# A nanobody against the cytochrome subunit SorB

A proline, set in a loop between a lysine and an isoleucine, marks this site on SorB, the cytochrome subunit of a sulfite dehydrogenase from Pseudomonadota. Its ring offers a small, rigid, nonpolar surface. What should a nanobody place around it? All structures here are computed, and every effect rests on a model's assessment of the predicted interface, with nothing measured.

The target sequence: MKKYLVAAVSVFVFSTQAYAQEQGRELFLTGAKPIACAVCHTLADAGSAGAIGPDLDELKPGKEQILKVMKEGMGAMPSFAQTMSDEERDAVATYVSSVAGQ

The starting nanobody: QVQLQESGGGLVQAGGSLRLSCAASGTIFRVFDVGWYRQAPGKERELVASIILGIIIYYADSVKGRFTISRDNAKNTVYLQMNSLKPEDTAVYYCAVRVALPYDPYGSTDYWGQGTQVTVSS

In silico complex, binder last:
């Protein structure tokens, strides 16, 4: 009885984490609005080679830095504050910060 | 300085069409994006369509397939063709351009038009 409850909780937590990571990757590659991140950025984990913006594997930005720039924009990078939800921006920032430079 | 002037708004019945124009004048430094925004009464301004870095086109889901953004570089003018208009498209429509700062390639500034009213009656 108790062993099954522990197993169920572990499966649920793992499934939600995998979904969040995949959401961030999908947004990075194609889903981000107004423009997908992969168009401008290199990130090897995503298979992107965009060169308009900085190479994220070289920059290795932290999650808070990514969130700030996505909200405010920087130079040619537009703001994503009005076109993506807080959850969507968080998913991208989590993904990028976890895989950049790997 | 950049000045933007919208025109082409008005009253139209549902299912109708309008073409908005945004004429730019003044000294225009490098343009990062140009776009159409709208604001309905009591709502926040929203991005409707944009041309990013001169080549990438974005549309909001609510207008995709009905609205078309385009530009005529010879006239420094951006257009928004609005087809199959609905009452929920009623808003003040603004054009805006985001340009580079002359001495800071990581900064930008926005210029906005005064807006043109679009009213779609049922």
């Amino acid at each position: 009885m108790k062993k099954y409850l522990v197993a169920a909780v572990s499966v649920f937590v793992f499934s939600t984490q995998a979904y969040a990571q995949e959401q961030g990757r999908e947004l990075f590659l194609t889903g981000a609005k107004p423009i997908a991140c992969a168009v401008c950025h290199t990130l090897a984990d995503a298979g992107s080679a965009g060169a308009i913006g900085p190479d994220l594997d070289e920059l290795k930005p932290g999650k808070e830095q990514i969130l700030k720039v996505m909200k405010e924009g920087m130079g040619a990078m537009p703001s994503f504050a009005q076109t993506m939800s807080d959850e969507e921006r968080d998913a991208v920032a989590t993904y990028v910060s976890s895989v950049a430079g790997q | 300085q950049v000045q933007l002037q919208e025109s082409g708004g008005g009253l139209v019945q549902a299912g109708g069409s309008l073409r908005l124009s945004c004429a730019a004048s003044g000294t225009i430094f490098r343009v990062f994006d140009v776009g159409w925004y709208r604001q309905a009464p009591g709502k926040e301004r929203e991005l409707v369509a944009s041309i990013i870095l001169g080549i990438i086109i974005y549309y909001a889901d609510s207008v995709k397939g009905r609205f078309t953004i385009s530009r005529d570089n010879a006239k420094n003018t951006v257009y928004l063709q609005m087809n199959s208009l609905k009452p929920e498209d009623t808003a003040v429509y603004y054009c805006a351009v985001r340009v580079a700062l002359p001495y800071d390639p990581y900064g930008s500034t926005d210029y906005w038009g005064q807006g043109t009213q679009v009213t779609v009656s049922s």

Numbering runs sequentially along each chain, without an antibody scheme. Each round makes replacements in the parent, the best design so far.

## The starting contacts of CDR1 and CDR2

What happens when the binder takes p.Phe32Leu in CDR1 together with p.Tyr58Val in CDR2? It becomes a far poorer predicted binder. In the parent, Phe32 rests on the target's Gly75 and Ala76, while Tyr58 covers Lys33, Pro34 and Thr83. With both rings gone, the model cannot place the nanobody reliably, and this round cannot separate the two replacements.

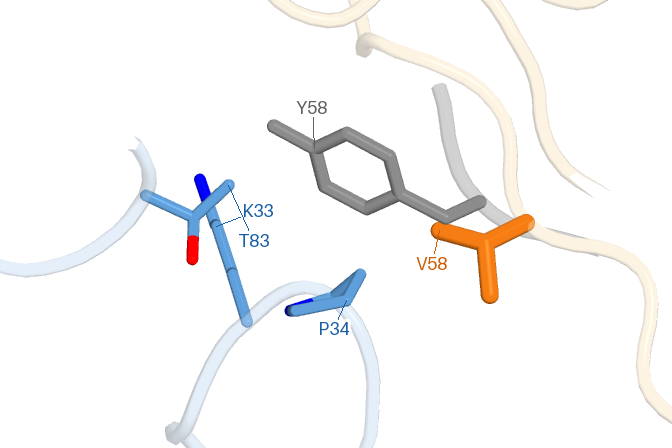
The binder's p.Tyr58Val, with the old side chain gray, the new one orange, and target Lys33, Pro34 and Thr83 blue. Here and below, any dashes link polar atoms that lie close in one sampled model; the text goes by what most predictions agree on, which may be fewer bonds.

How does p.Leu53Tyr fare in CDR2? It is predicted to be very harmful. The parent's Leu53 lies against the target's Ile52, a pairing of aliphatic side chains. Tyrosine may be too long or too polar here, though the variant yields no dependable complex to inspect.

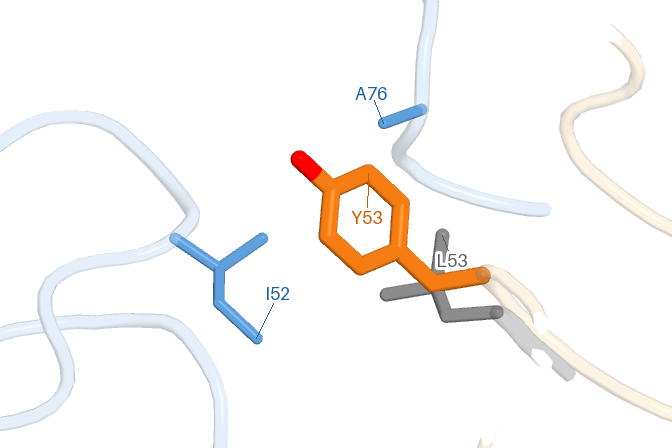
The binder's p.Leu53Tyr beside target Ile52 and Ala76.

And p.Phe32Ile on its own? This variant is a much poorer predicted binder. Phenylalanine lies over the target's Gly75 and Ala76, whose tiny side chains leave the backbone accessible. Isoleucine branches close to its own backbone and may cover them badly, but the docking is too uncertain to tell.

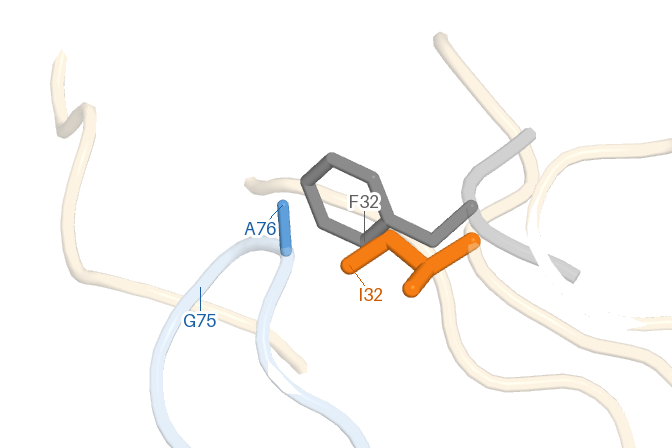
The binder's p.Phe32Ile near target Gly75 and Ala76.

## CDR2 and its neighbours

What does p.Ser50Leu do in CDR2? The replacement is predicted to be helpful. Serine makes no lasting contact, whereas leucine reaches the target's Pro34, plausibly burying more of its nonpolar ring. Leu50 is carried forward.

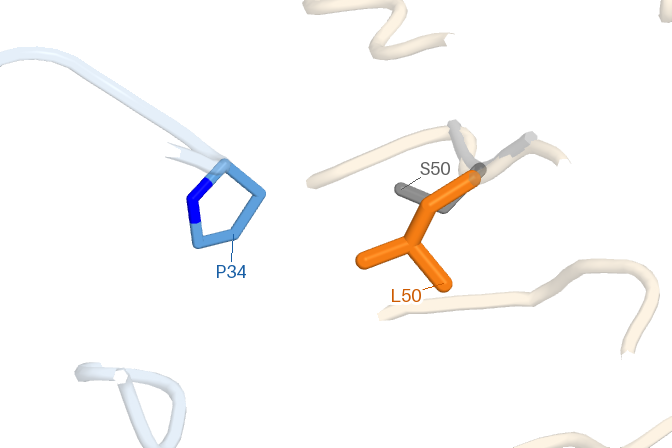
The binder's p.Ser50Leu next to target Pro34.

Now, what of p.Asp33Ile in CDR1 combined with p.Ile56Trp in CDR2? The result is a far better predicted binder, and both enter the parent. Asp33 only grazes the target's Pro78, while Ile33 settles against it. Ile56 touches just the target's Ile35, but tryptophan's broad ring also spans Val39 and Ile52.

Elsewhere, the binder's Ile52, Leu53 and Arg98 gain packing on Pro78, Ala76 and Gly75, respectively. Its Asp61 loses a salt bridge to the target's Lys33, and its Tyr106 lets go of Met74 and Gly75. Wider nonpolar burial may outweigh those losses, although this round alone credits neither replacement.

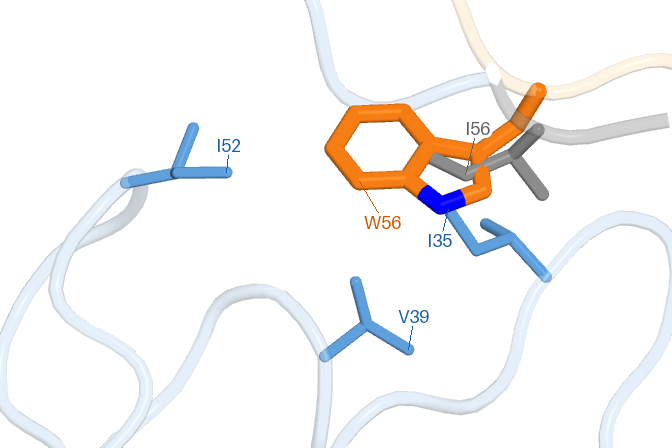
The binder's p.Ile56Trp with target Ile35, Val39 and Ile52.

Where does p.Leu53His take the new parent? It gives a much poorer predicted binder. Histidine keeps leucine's contact with the target's Ala76 and even adds a hydrogen bond to its backbone. However, the binder's Arg98 loses Gly75 and its Ile52 loses Pro78, while its Tyr106 and Ser108 move onto Gly75. Taken with the tyrosine result, this suggests that a polar ring suits position 53 badly.

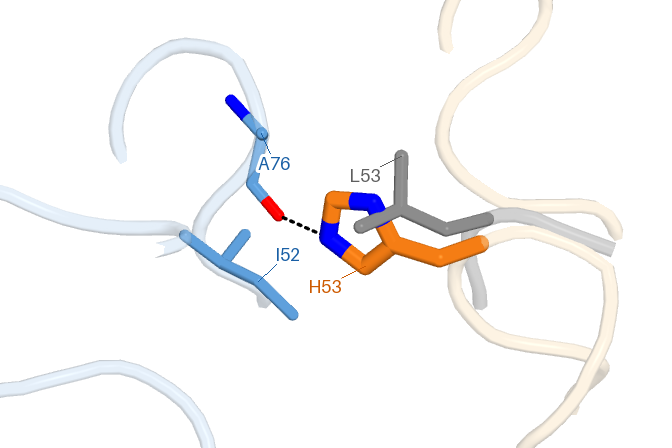
The binder's p.Leu53His beside target Ile52 and Ala76.

What about p.Ile55Arg, also in CDR2? The variant is a better predicted binder and becomes the parent. Neither side chain touches the target consistently, so the contacts leave the gain unexplained.

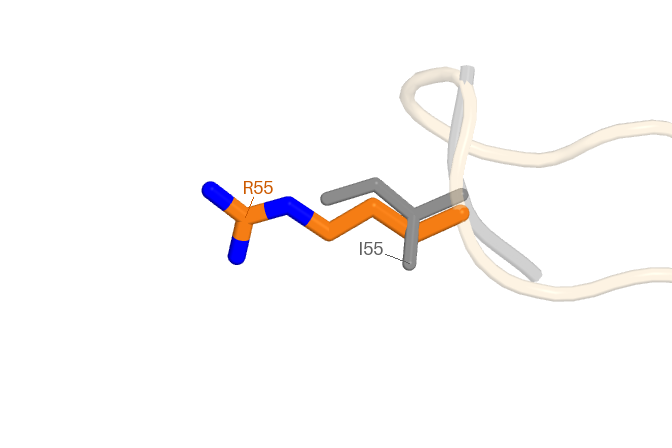
The binder's p.Ile55Arg, with no target residue near enough to draw.

Does the same exchange suit a nearby position, as p.Ile52Arg? Here it is predicted to be very harmful. The binder's Ile52 nestles against the target's Pro34 and Ile35, and with arginine no credible binding arrangement emerges. A long, charged side chain probably fits poorly against this nonpolar surface.

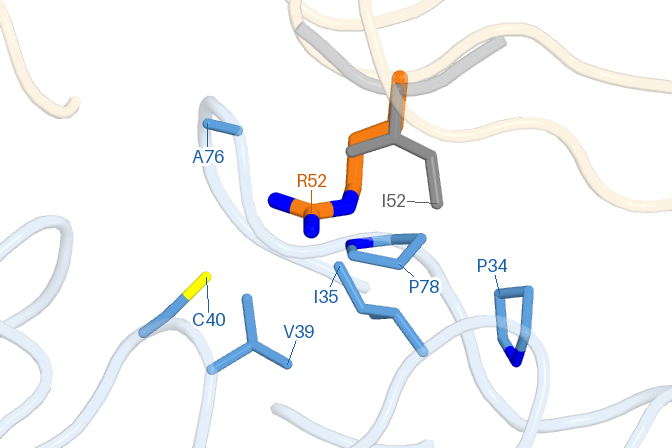
The binder's p.Ile52Arg, laid onto the parent's pose, near target Pro34, Ile35, Val39 and Pro78.

## CDR1 and the loop from Gly75 to Pro78

What does p.Phe32Leu do without a partner replacement? It is predicted to be harmless, but brings no gain, so Phe32 stays. Leucine covers the same target residues, Gly75 and Ala76, and the binder's Ile33 picks up Ala76. A ring therefore seems unnecessary here. That casts suspicion on p.Tyr58Val in the first round, though the parent has since changed.

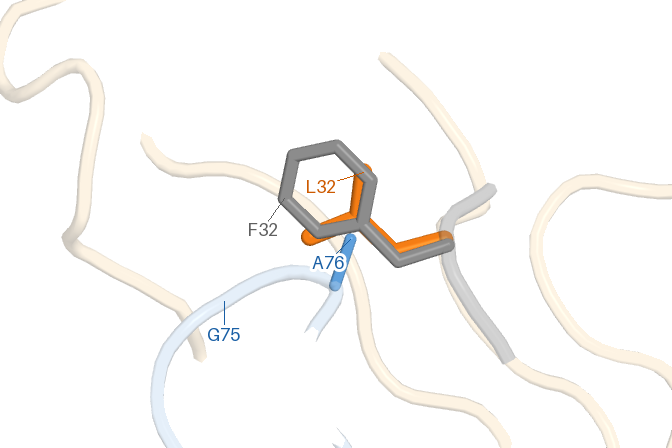
The binder's p.Phe32Leu near target Gly75 and Ala76.

Does p.Ile33Leu make a difference? The variant is neither a better nor a poorer predicted binder. Both isomers lean on the target's Pro78, so the branching apparently matters little. The parent keeps isoleucine.

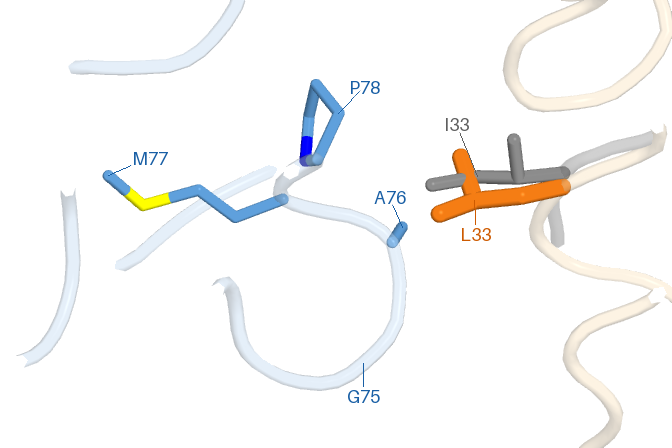
The binder's p.Ile33Leu beside the target loop from Gly75 to Pro78.

How about p.Ile33Thr? This replacement is predicted to be harmful. The smaller, more polar threonine has no stable hold on the target's Pro78. The binder's Arg98 also loses its packing and hydrogen bond at Gly75, whose backbone pairs with that of the binder's Tyr106 instead.

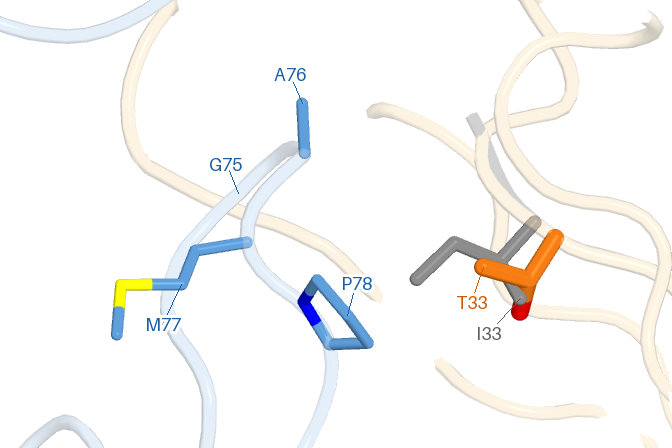
The binder's p.Ile33Thr beside the target loop from Gly75 to Pro78.

And if p.Ile33Asp restores the starting residue? It is predicted to be harmless, and the parent is unchanged. Aspartate merely brushes the target's Pro78, so weaker packing there cannot by itself explain threonine's result. The binder's Leu47 loses Gln82 and its Leu53 loses Ala76, but its Tyr106 regains Met74 and Gly75. Its Arg98 gives up packing on Gly75 while adding a hydrogen bond to the Ala76 backbone, so these shifts may balance out. Because reversing position 33 costs so little, Trp56 probably supplies most of the earlier joint gain.

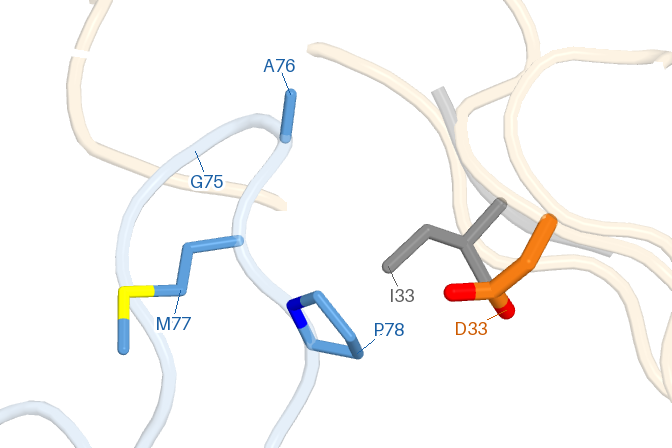
The binder's p.Ile33Asp beside the target loop from Gly75 to Pro78.

## CDR3 and the surface around the prolines

What follows from p.Arg98Phe in CDR3? A poorer predicted binder. Arginine lies against the target's Gly75 and hydrogen-bonds to the backbone of Gly75 and Met77. Phenylalanine has no side-chain donor and finds no persistent contact. The binder's Ser108 moves against Gly75, apparently without making up the loss.

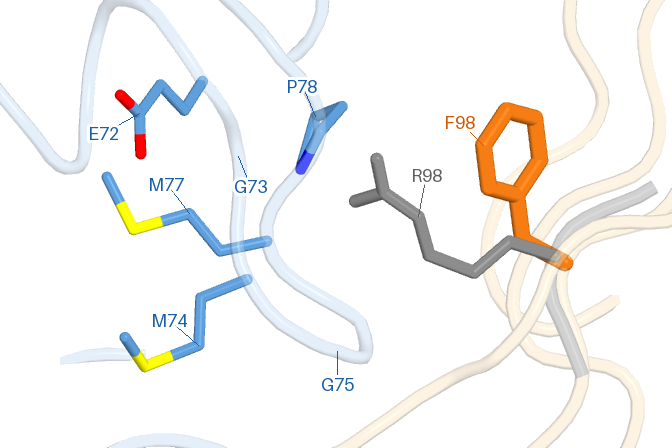
The binder's p.Arg98Phe near target Gly75, Met77 and their neighbours.

Back in CDR2, how does p.Tyr58Gln do? It is predicted to be very harmful. Tyrosine spreads across the target's Lys33, Pro34 and Thr83, and with glutamine the model settles on no trustworthy complex. Glutamine and valine both lack a broad, flat face, which may be what this patch needs.

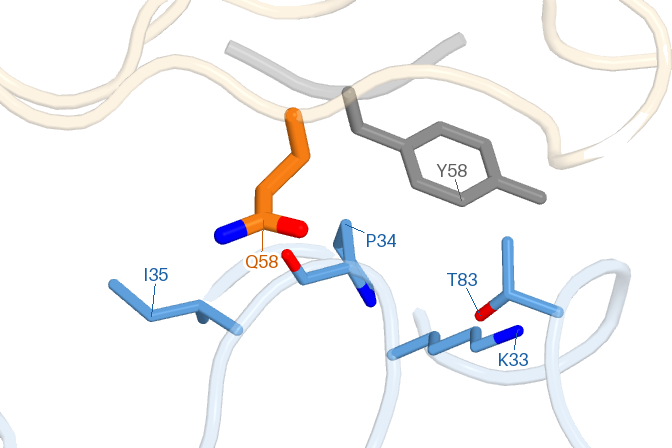
The binder's p.Tyr58Gln with target Lys33, Pro34, Ile35 and Thr83.

What comes of pairing p.Ile33Leu with p.Leu50Phe? The pair makes a far poorer predicted binder. Leu33 retains the target's Pro78, while Phe50 keeps Pro34 and reaches Pro78 too. Since p.Ile33Leu alone is neutral in this parent, the fault probably lies with phenylalanine, or with the combination. The contacts show no loss, so crowding between the prolines is only a guess.

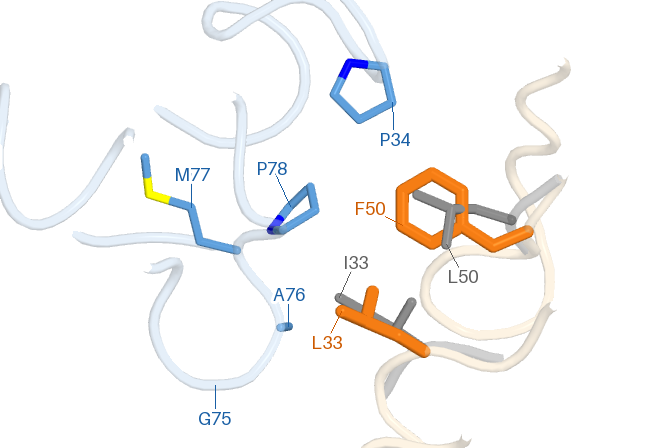
The binder's p.Ile33Leu and p.Leu50Phe near target Pro34 and Pro78.

How does CDR3 respond to p.Arg98Gln? The replacement is predicted to be harmful. Glutamine keeps the hydrogen bond to the target's Gly75 backbone, where the binder's Tyr106 also bonds, but gives up Met77 and the packing on Gly75. As with phenylalanine, arginine's reach and charged, hydrogen-donating tip seem to be missed.

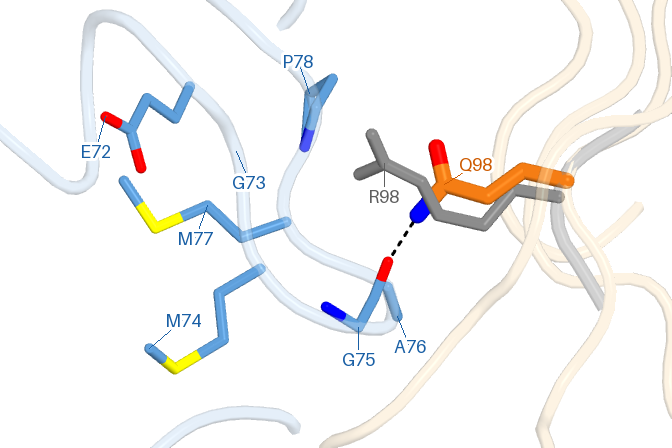
The binder's p.Arg98Gln near target Gly75, Ala76 and Met77.

## What SorB wants from a binder

The best design carries p.Asp33Ile, p.Ser50Leu, p.Ile55Arg and p.Ile56Trp. It is a far better predicted binder than the starting nanobody, with a confidently modelled interface.

Its sequence: QVQLQESGGGLVQAGGSLRLSCAASGTIFRVFIVGWYRQAPGKERELVALIILGRWIYYADSVKGRFTISRDNAKNTVYLQMNSLKPEDTAVYYCAVRVALPYDPYGSTDYWGQGTQVTVSS

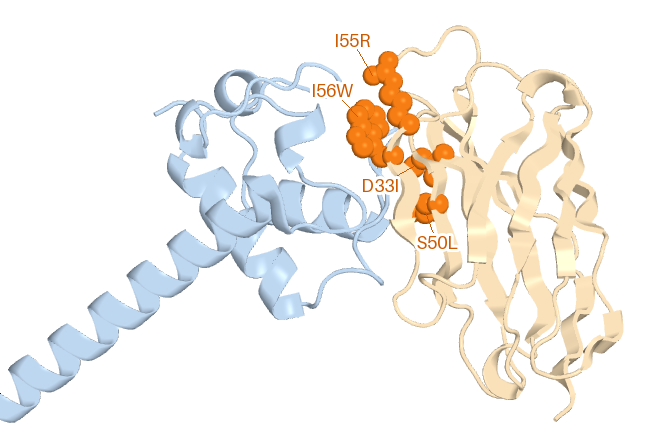
The whole final complex, with the target pale blue, the binder pale orange, and side chains that differ from the start as orange spheres.

The predictions favor a largely nonpolar CDR2. The binder's Leu50 and Ile52 provide aliphatic cover around the target's Pro34 and Ile35, and Leu53 meets the target's Ile52 and Ala76. Broad rings suit the neighbouring patches, with Trp56 over the target's Ile35, Val39 and Ile52, and Tyr58 over Lys33, Pro34 and Thr83.

Along the target loop from Gly75 to Pro78, they favor Arg98 as a long donor to the backbone, with phenylalanine or leucine at binder position 32. Position 33 accepts isoleucine, leucine or aspartate. Arg55 is favored without a visible contact, and the framework's Arg45 and Leu47 make backbone hydrogen bonds to the target's Gln82, though neither position is tested.

The predictions discourage arginine at binder position 52, polar rings at 53, threonine at 33, and giving up Tyr58 or Arg98. Phenylalanine at 50 and isoleucine at 32 also look risky, the former tried only in a pair and the latter only in the starting design.